# Antibody variants against prophage pi1 protein 38

The target is prophage pi1 protein 38, from Lactobacillaceae.

Target sequence: MALITPQELRDELNIDDDNNELATLTSLISGATAMIKASIQMKITDDEILAVDAELYNRLIKTLATSMYYDRELSNGYSTGVRIMLTNLRSEIVGATDE

Starting antibody Fv, with heavy (HC) and light (LC) chains each numbered sequentially: VH: EVQLVESGGGLVQPGGSLRLSCAASGFTFKPRFMNWVRQAPGKGLEWVGQIRKIVDIVTTHYAESVKGRFTISRDDSKNSLYLQMNSLKTEDTAVYYCARNKASVPGGTAYWGQGTTVTVSS VL: DIVMTQTPLSLSVTPGQPASISCKSSQSLVQFIGNNTLNWVLQKPGQSPQRLIYEASNRASGVPDRFSGSGSGTDFTLKISRVEAEDVGVYYCMQTPDDYTFGQGTKLEIK

The two are predicted to dock like this:
Amino acid sequence: MALITPQELRDELNIDDDNNELATLTSLISGATAMIKASIQMKITDDEILAVDAELYNRLIKTLATSMYYDRELSNGYSTGVRIMLTNLRSEIVGATDE
Amino acid sequence: EVQLVESGGGLVQPGGSLRLSCAASGFTFKPRFMNWVRQAPGKGLEWVGQIRKIVDIVTTHYAESVKGRFTISRDDSKNSLYLQMNSLKTEDTAVYYCARNKASVPGGTAYWGQGTTVTVSS
Amino acid sequence: DIVMTQTPLSLSVTPGQPASISCKSSQSLVQFIGNNTLNWVLQKPGQSPQRLIYEASNRASGVPDRFSGSGSGTDFTLKISRVEAEDVGVYYCMQTPDDYTFGQGTKLEIK
Repeated sequence: MALITPQELRDELNIDDDNNELATLTSLISGATAMIKASIQMKITDDEILAVDAELYNRLIKTLATSMYYDRELSNGYSTGVRIMLTNLRSEIVGATDE
Repeated sequence: EVQLVESGGGLVQPGGSLRLSCAASGFTFKPRFMNWVRQAPGKGLEWVGQIRKIVDIVTTHYAESVKGRFTISRDDSKNSLYLQMNSLKTEDTAVYYCARNKASVPGGTAYWGQGTTVTVSS
Repeated sequence: DIVMTQTPLSLSVTPGQPASISCKSSQSLVQFIGNNTLNWVLQKPGQSPQRLIYEASNRASGVPDRFSGSGSGTDFTLKISRVEAEDVGVYYCMQTPDDYTFGQGTKLEIK
């Protein structure tokens, strides 16, 4: 499964204007991936995260990019759901094969 | 119980090569992150490098002091980790440990081997 | 790159007295998702290193409760409430899981 595209995120948000909105969504997806990697405190590539759990990663990206679309600075921080998903993603990356 | 056993240390001249092995015993598993750490005589612990295997994506990472000279590899069928050391310098003299995380406790190195000694001397 | 700085580098303690070791990181180890990448490791004389504390404050299995870890961000502390003879060795703080980064070590001795 590949990274969510700006077109897929636009469709998720039901946005019809595709001029500057796709450029904005591209930037927000990039920002979301950077924030996820910083939050799990790991130098890791998108391909590596996708290999572990693409569905969870794309759900995180969608959720964060959507939040930043409406609140660019995330003035209320991460939701409880985002925190749970980040914790689960990090746990899968770090410990998934040591069992 | 999981045990890590390093081997392959010895005396080697500067410029020489040596290959270290780390074998896991107890049962077969495929840890995602495996590390080499070294300790020069009378000095502290120094990270050497890491090999990752995330699904089928394998990557390696190295400390600047060894980059280009050392190569980490793994053979999951033999439950083994390797460190190929080339162009050895006297500064590489150390006890070399392999280390891995415990899967049920995230973060940190949970298992260490007993170490194998490498001496680089004229 | 992250630099981990320990103080003191050497500590001589009368048995039964407390001890405290500080570790400072050059970059914040932000505790965003309960994530704390700071660990404490003990290397007893003639032995391999062993983990004492993970995620800044959690004791590893079999570690006595006289050991405690605290701190967040850039400043971390390992405390031993009552030092015993068996606590002799070198204590390291370390950051994981990408590059392992170690502090210089703190040698604990009994006087």

All structures and binding effects here are model predictions, so experiments might tell a different story.

## HC valine 105 to glutamate

HC Val105 sits in CDR-H3, and its contacts are unknown because the starting antibody cannot be placed reliably on the target. With glutamate, the candidate is a better predicted binder and becomes the working design. HC Glu105 makes no lasting contact with the target, so direct interactions do not explain the gain.

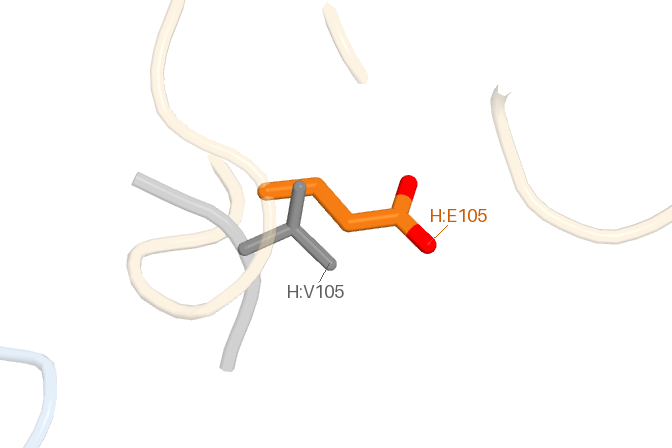
HC valine 105 to glutamate, with the old side chain gray and the new one orange; target residues, blue in close-ups, are too distant to appear. Each close-up shows one of several predicted models, with close polar atoms joined by dashes; the description keeps to bonds found in a majority of the models.

## HC arginine 32 to threonine

In CDR-H1, HC Arg32 hydrogen-bonds to the backbone of target Glu92 and Ile93, rests against Gly95 and forms a salt bridge with Asp98. Computed binding goes down sharply with threonine, and no dependable pose remains. Short and neutral, threonine probably cannot supply arginine's reach or charge.

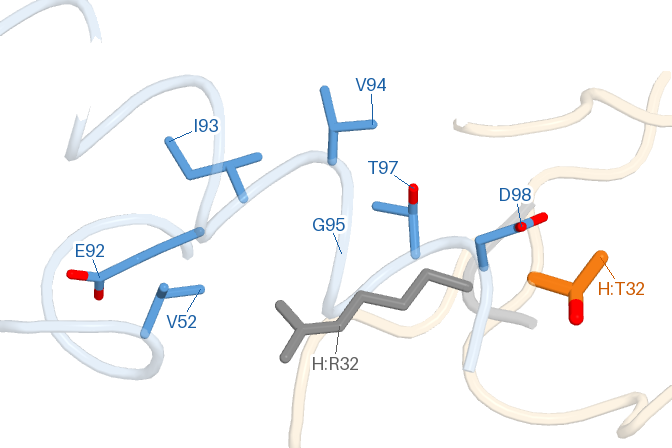
HC arginine 32 to threonine, with target Glu92, Ile93, Gly95 and Asp98.

## LC glutamine 31 to glutamate

LC Gln31, in CDR-L1, hydrogen-bonds with target Ile40 and Gln41 and touches Arg90. The glutamate candidate is a poorer predicted binder. LC Glu31 lies against target Ser39 instead, and new contacts by its neighbors do not compensate. Losing the amide may cost the bond to Ile40's backbone.

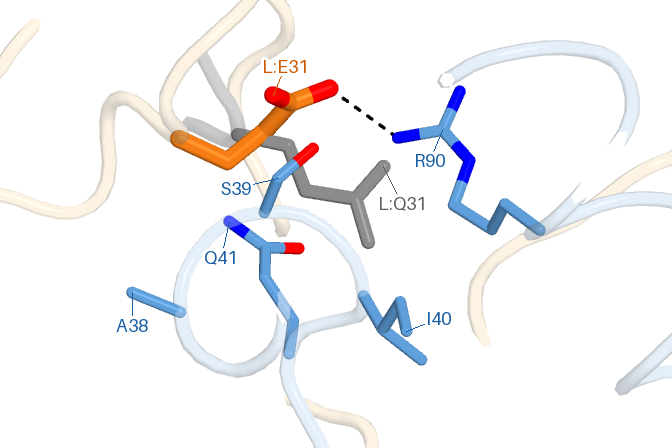
LC glutamine 31 to glutamate, near target Ser39, Ile40, Gln41 and Arg90.

## LC isoleucine 33 to valine

This replacement shortens a CDR-L1 side chain that leans on target Leu86. Computed binding is essentially unchanged, and isoleucine stays. Valine still reaches Leu86, suggesting that the extra carbon contributes little.

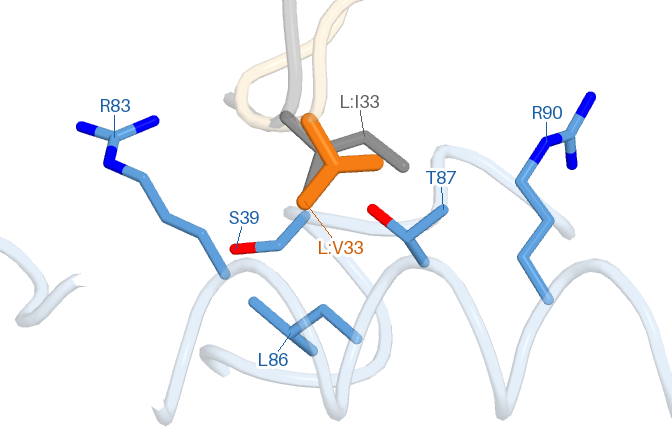
LC isoleucine 33 to valine, beside target Arg83 and Leu86.

## HC arginine 32 to asparagine, LC phenylalanine 32 to histidine

HC Arg32 holds target Glu92, Ile93 and Asp98, while LC Phe32, in CDR-L1, touches target Ser39 and Tyr78 and bonds through its backbone to Arg83. This candidate is a far poorer predicted binder, with no reliable placement. Losing arginine could be enough, as threonine suggests, but the two effects cannot be separated.

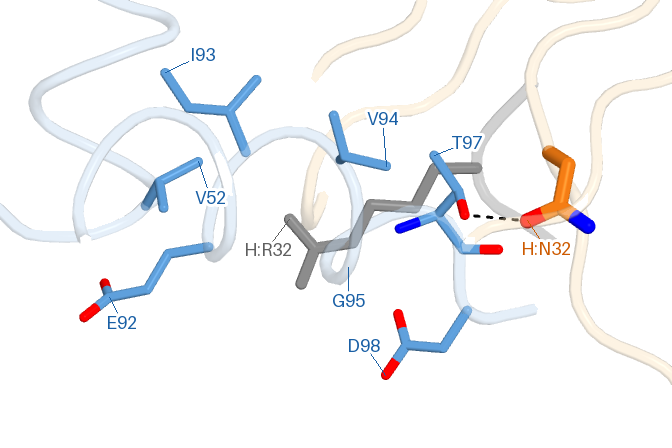
HC arginine 32 to asparagine, with target Glu92, Ile93 and Asp98.

## LC glutamine 31 to aspartate, LC threonine 37 to phenylalanine

Within CDR-L1, LC Gln31 engages target Ile40, Gln41 and Arg90, while LC Thr37 only grazes the latter two. Computed binding goes up, and both replacements enter the working design.

The pose shifts: both new side chains meet target Ser39, aspartate with a hydrogen bond. HC Arg52 gains a salt bridge to target Glu48, while HC Arg32 loses its bridge to Asp98. HC Phe33 picks up target Gln41, and LC Phe32 reaches target Met35. The benefit may come from this overall reseating, and neither replacement can claim it alone.

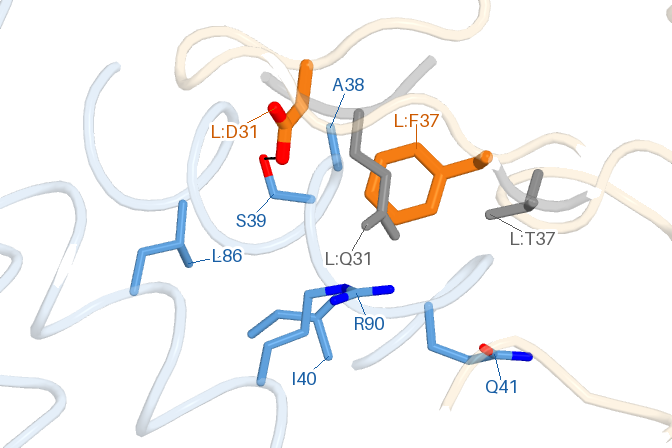
LC glutamine 31 to aspartate and threonine 37 to phenylalanine, around target Ser39, Gln41 and Arg90.

## LC glutamate 55 to aspartate

LC Glu55, in CDR-L2, brushes target Arg90. With aspartate, computed binding holds about level, and the working design keeps glutamate. The shorter acid has no consistent partner, so that marginal contact seems to matter little here.

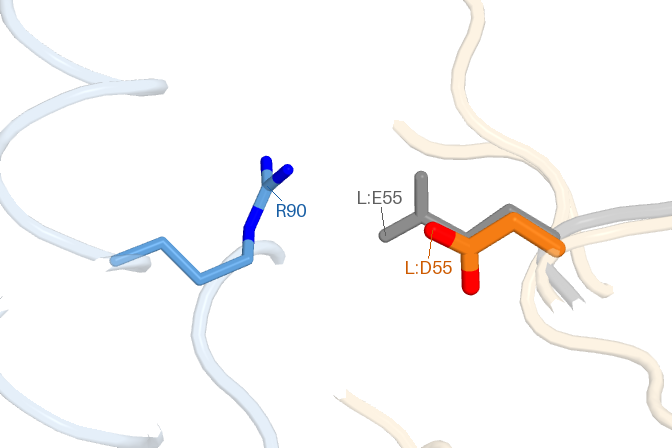
LC glutamate 55 to aspartate, with target Arg90.

## HC isoleucine 57 to methionine

HC Ile57, in CDR-H2, lies against target Asp47 and Glu48. Methionine gives a comparable predicted binder and is not kept. It touches the same pair, and HC Phe33 adds target Ile93. Either nonpolar side chain apparently covers this helical surface adequately.

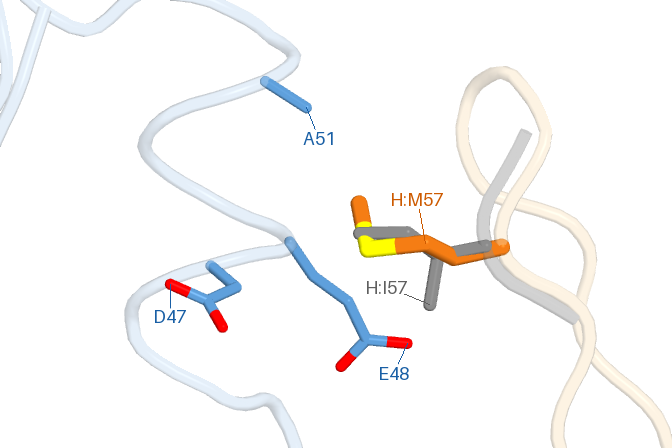
HC isoleucine 57 to methionine, beside target Asp47, Glu48 and Ala51.

## LC phenylalanine 32 to asparagine

LC Phe32 now nestles among target Met35, Leu64, Tyr78, Val82 and Leu86. Computed binding goes down with asparagine. It hydrogen-bonds to Tyr78 and the Met35 backbone but gives up most of the packing, and the HC Arg52 salt bridge disappears. Polar bonds seem a poor trade for filling this hydrophobic patch.

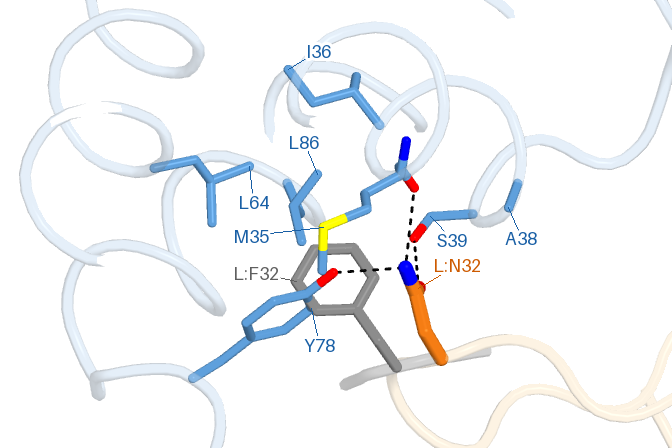
LC phenylalanine 32 to asparagine, among target Met35, Leu64, Tyr78 and Leu86.

## LC phenylalanine 37 to tyrosine

This replacement adds a hydroxyl to the ring resting on target Ser39. The result is a poorer predicted binder. LC Tyr37 hydrogen-bonds to target Arg90 and the Ile40 backbone and touches Gln41, which loses contact with HC Phe33. The new bonds may not repay the cost of shedding water and disturbing neighbors.

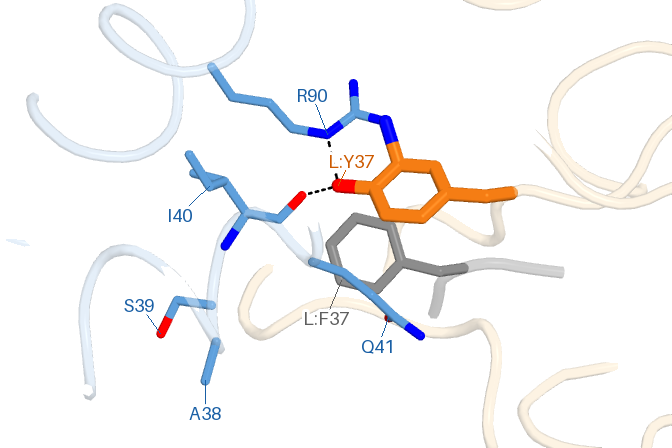
LC phenylalanine 37 to tyrosine, near target Ser39, Ile40, Gln41 and Arg90.

## HC phenylalanine 33 to leucine, LC isoleucine 33 to valine

HC Phe33, in CDR-H1, touches target Gln41 and Val94; LC Ile33 meets target Tyr78, Arg83 and Leu86. Together, the replacements send computed binding down. Leucine contacts target Met42 instead, and valine loses Tyr78. Valine's earlier neutrality points toward leucine as the cause, though that comparison predates the pose shift.

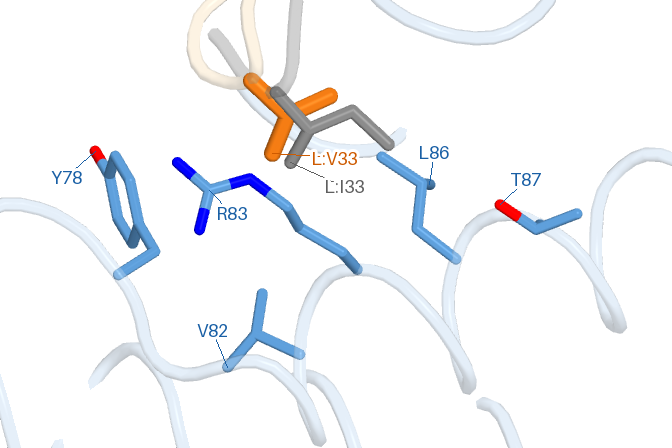
LC isoleucine 33 to valine, with target Tyr78, Arg83 and Leu86.

## HC lysine 102 to asparagine, LC phenylalanine 37 to tyrosine

HC Lys102, in CDR-H3, has no regular target partner, while LC Phe37 rests on target Ser39. This candidate is a poorer predicted binder. Asparagine stays unengaged, and tyrosine bonds to target Arg90 and the Ser39 backbone. Given its result alone, tyrosine is the likelier cause.

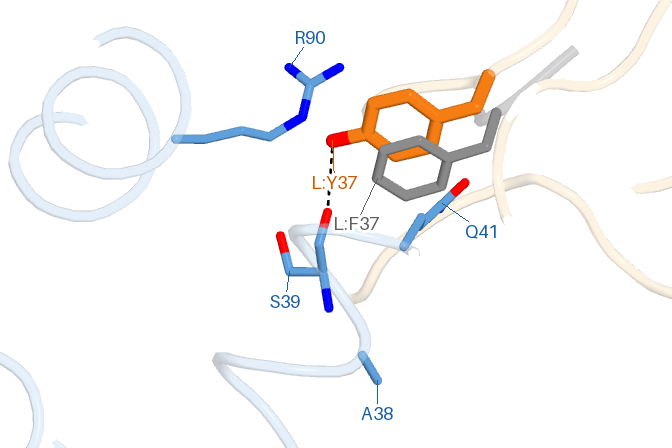
LC phenylalanine 37 to tyrosine, beside target Ser39, Gln41 and Arg90.

## LC aspartate 31 to asparagine, LC aspartate 98 to arginine

LC Asp31 hydrogen-bonds to target Ser39, and LC Asp98, in CDR-L3, skims target Met42. Computed binding hardly moves, so both aspartates stay. Asparagine touches Ser39 without the bond, arginine still only skims Met42, and HC Thr59 gains a hydrogen bond to target Glu48. Neither negative charge looks essential, although opposing effects could cancel.

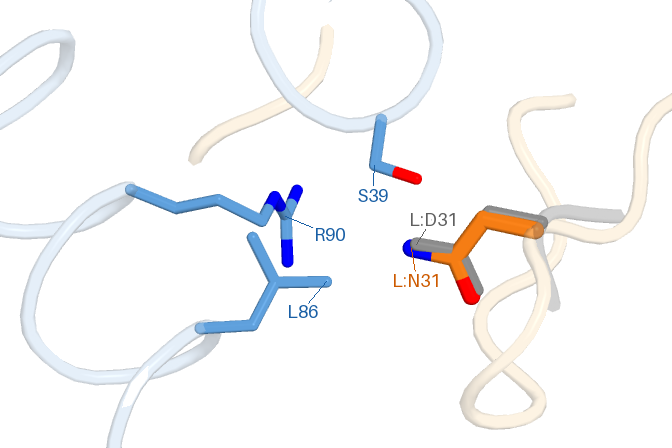
LC aspartate 31 to asparagine, with target Ser39, Leu86 and Arg90.

## LC phenylalanine 32 to tryptophan

LC Phe32 occupies the hydrophobic patch around target Met35 and Tyr78. With the larger ring, computed binding goes down. Tryptophan keeps the same partners and adds a hydrogen bond to the Met35 backbone, so local contacts do not explain the loss. Its bulk may nudge the interface, since HC Phe33 trades target Gln41 for Met42 and Ile93.

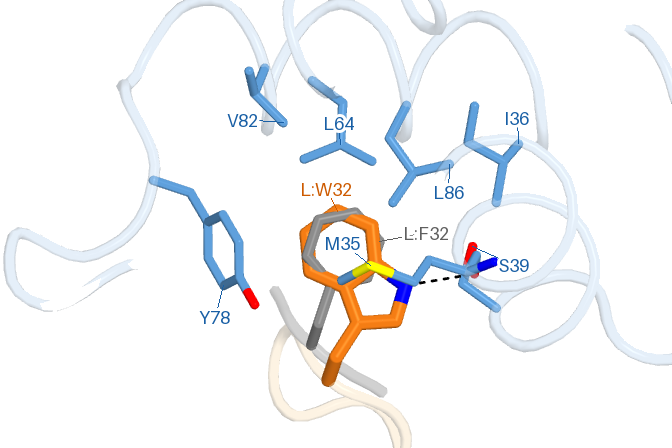
LC phenylalanine 32 to tryptophan, among target Met35, Leu64, Tyr78, Val82 and Leu86.

## LC isoleucine 33 to proline

LC Ile33 sits against target Tyr78, Arg83 and Leu86, with its backbone hydrogen-bonded to Tyr78. Proline makes a much poorer predicted binder. It merely grazes target Ser39 and Thr87, and both the LC Asp31 hydrogen bond and the HC Arg52 salt bridge vanish. Proline restricts the backbone and lacks an amide hydrogen, so it probably distorts CDR-L1.

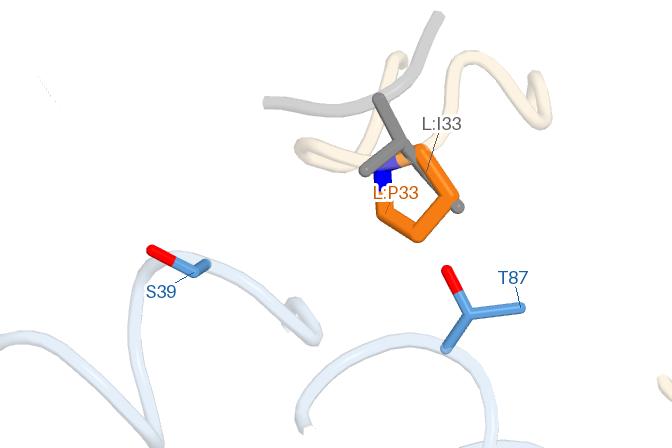
LC isoleucine 33 to proline, with the old binder overlaid on the new pose near target Ser39 and Thr87.

## LC proline 97 to alanine

LC Pro97, in CDR-L3, lightly touches target Gln41 and Met42. Computed binding goes up, and alanine joins the working design. It scarcely meets Met42, but HC Thr59 gains a hydrogen bond to target Glu48, and HC Ala103 and HC Pro106 reach target Gly95 and Arg90, respectively. LC Ile33 loses its packing against target Tyr78. A less constrained loop may let the heavy chain settle more closely.

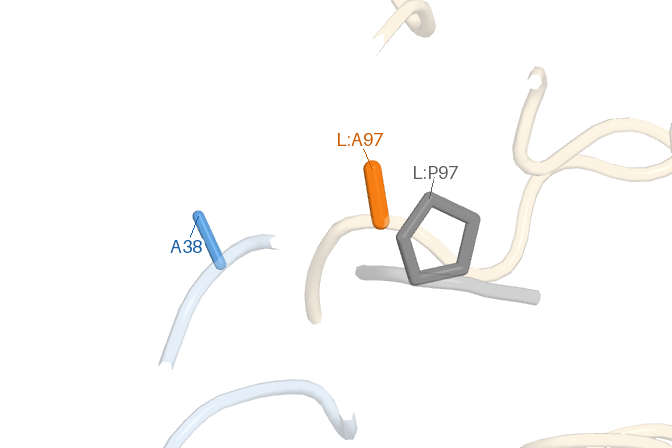
LC proline 97 to alanine, with target Ala38.

## HC phenylalanine 29 to serine

HC Phe29, in CDR-H1, makes no persistent target contact. The serine candidate is a similar predicted binder and is not carried forward. Serine touches target Asp98 and LC Ile33 regains target Tyr78, while HC Pro106 loses target Arg90. These changes may offset one another.

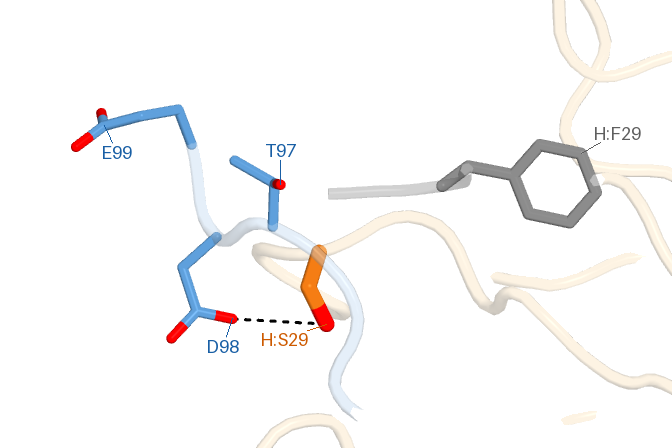
HC phenylalanine 29 to serine, with the old binder overlaid on the new pose near target Thr97, Asp98 and Glu99.

## The resulting design

The best design in the series combines HC valine 105 to glutamate with LC glutamine 31 to aspartate, LC threonine 37 to phenylalanine and LC proline 97 to alanine. It is a far better predicted binder than the start, with a confidently modelled interface.

Final sequence: VH: EVQLVESGGGLVQPGGSLRLSCAASGFTFKPRFMNWVRQAPGKGLEWVGQIRKIVDIVTTHYAESVKGRFTISRDDSKNSLYLQMNSLKTEDTAVYYCARNKASEPGGTAYWGQGTTVTVSS VL: DIVMTQTPLSLSVTPGQPASISCKSSQSLVDFIGNNFLNWVLQKPGQSPQRLIYEASNRASGVPDRFSGSGSGTDFTLKISRVEAEDVGVYYCMQTADDYTFGQGTKLEIK

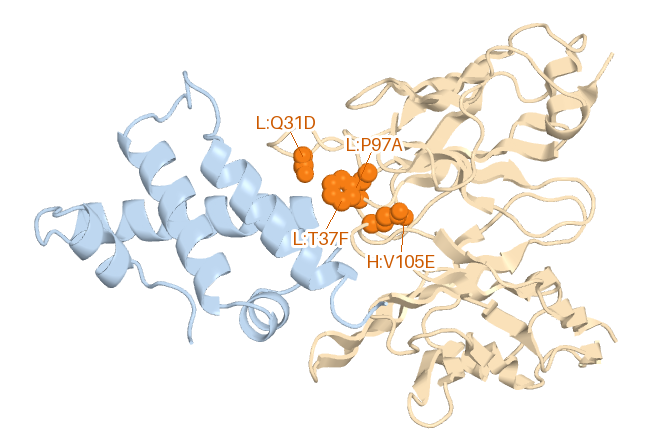
The final complex, with the target pale blue, the binder pale orange and side chains that differ from the start as orange spheres.

## What this target wants from a binder

On the light chain, the predictions favor phenylalanine at LC 32 for the hydrophobic patch of target Met35, Leu64, Tyr78, Val82 and Leu86, with a branched nonpolar neighbor at LC 33. They also favor LC Asp31 paired with LC Phe37 against target Ser39, and alanine over proline at LC 97.

On the heavy chain, they favor arginine at HC 32 to reach the backbone of target Glu92 and Ile93, and probably phenylalanine at HC 33. Glutamate is preferred to valine at HC 105, for unclear reasons. Salt bridges from HC Arg52 to target Glu48 and HC Arg100 to target Asp98 also support the modelled interface, though neither position is varied.

The changes to avoid, by these predictions, are short neutral residues at HC 32, proline at LC 33, asparagine or tryptophan at LC 32, and tyrosine at LC 37. At those last two positions, computed binding goes down despite added hydrogen bonds, suggesting that a well-fitting nonpolar ring matters more.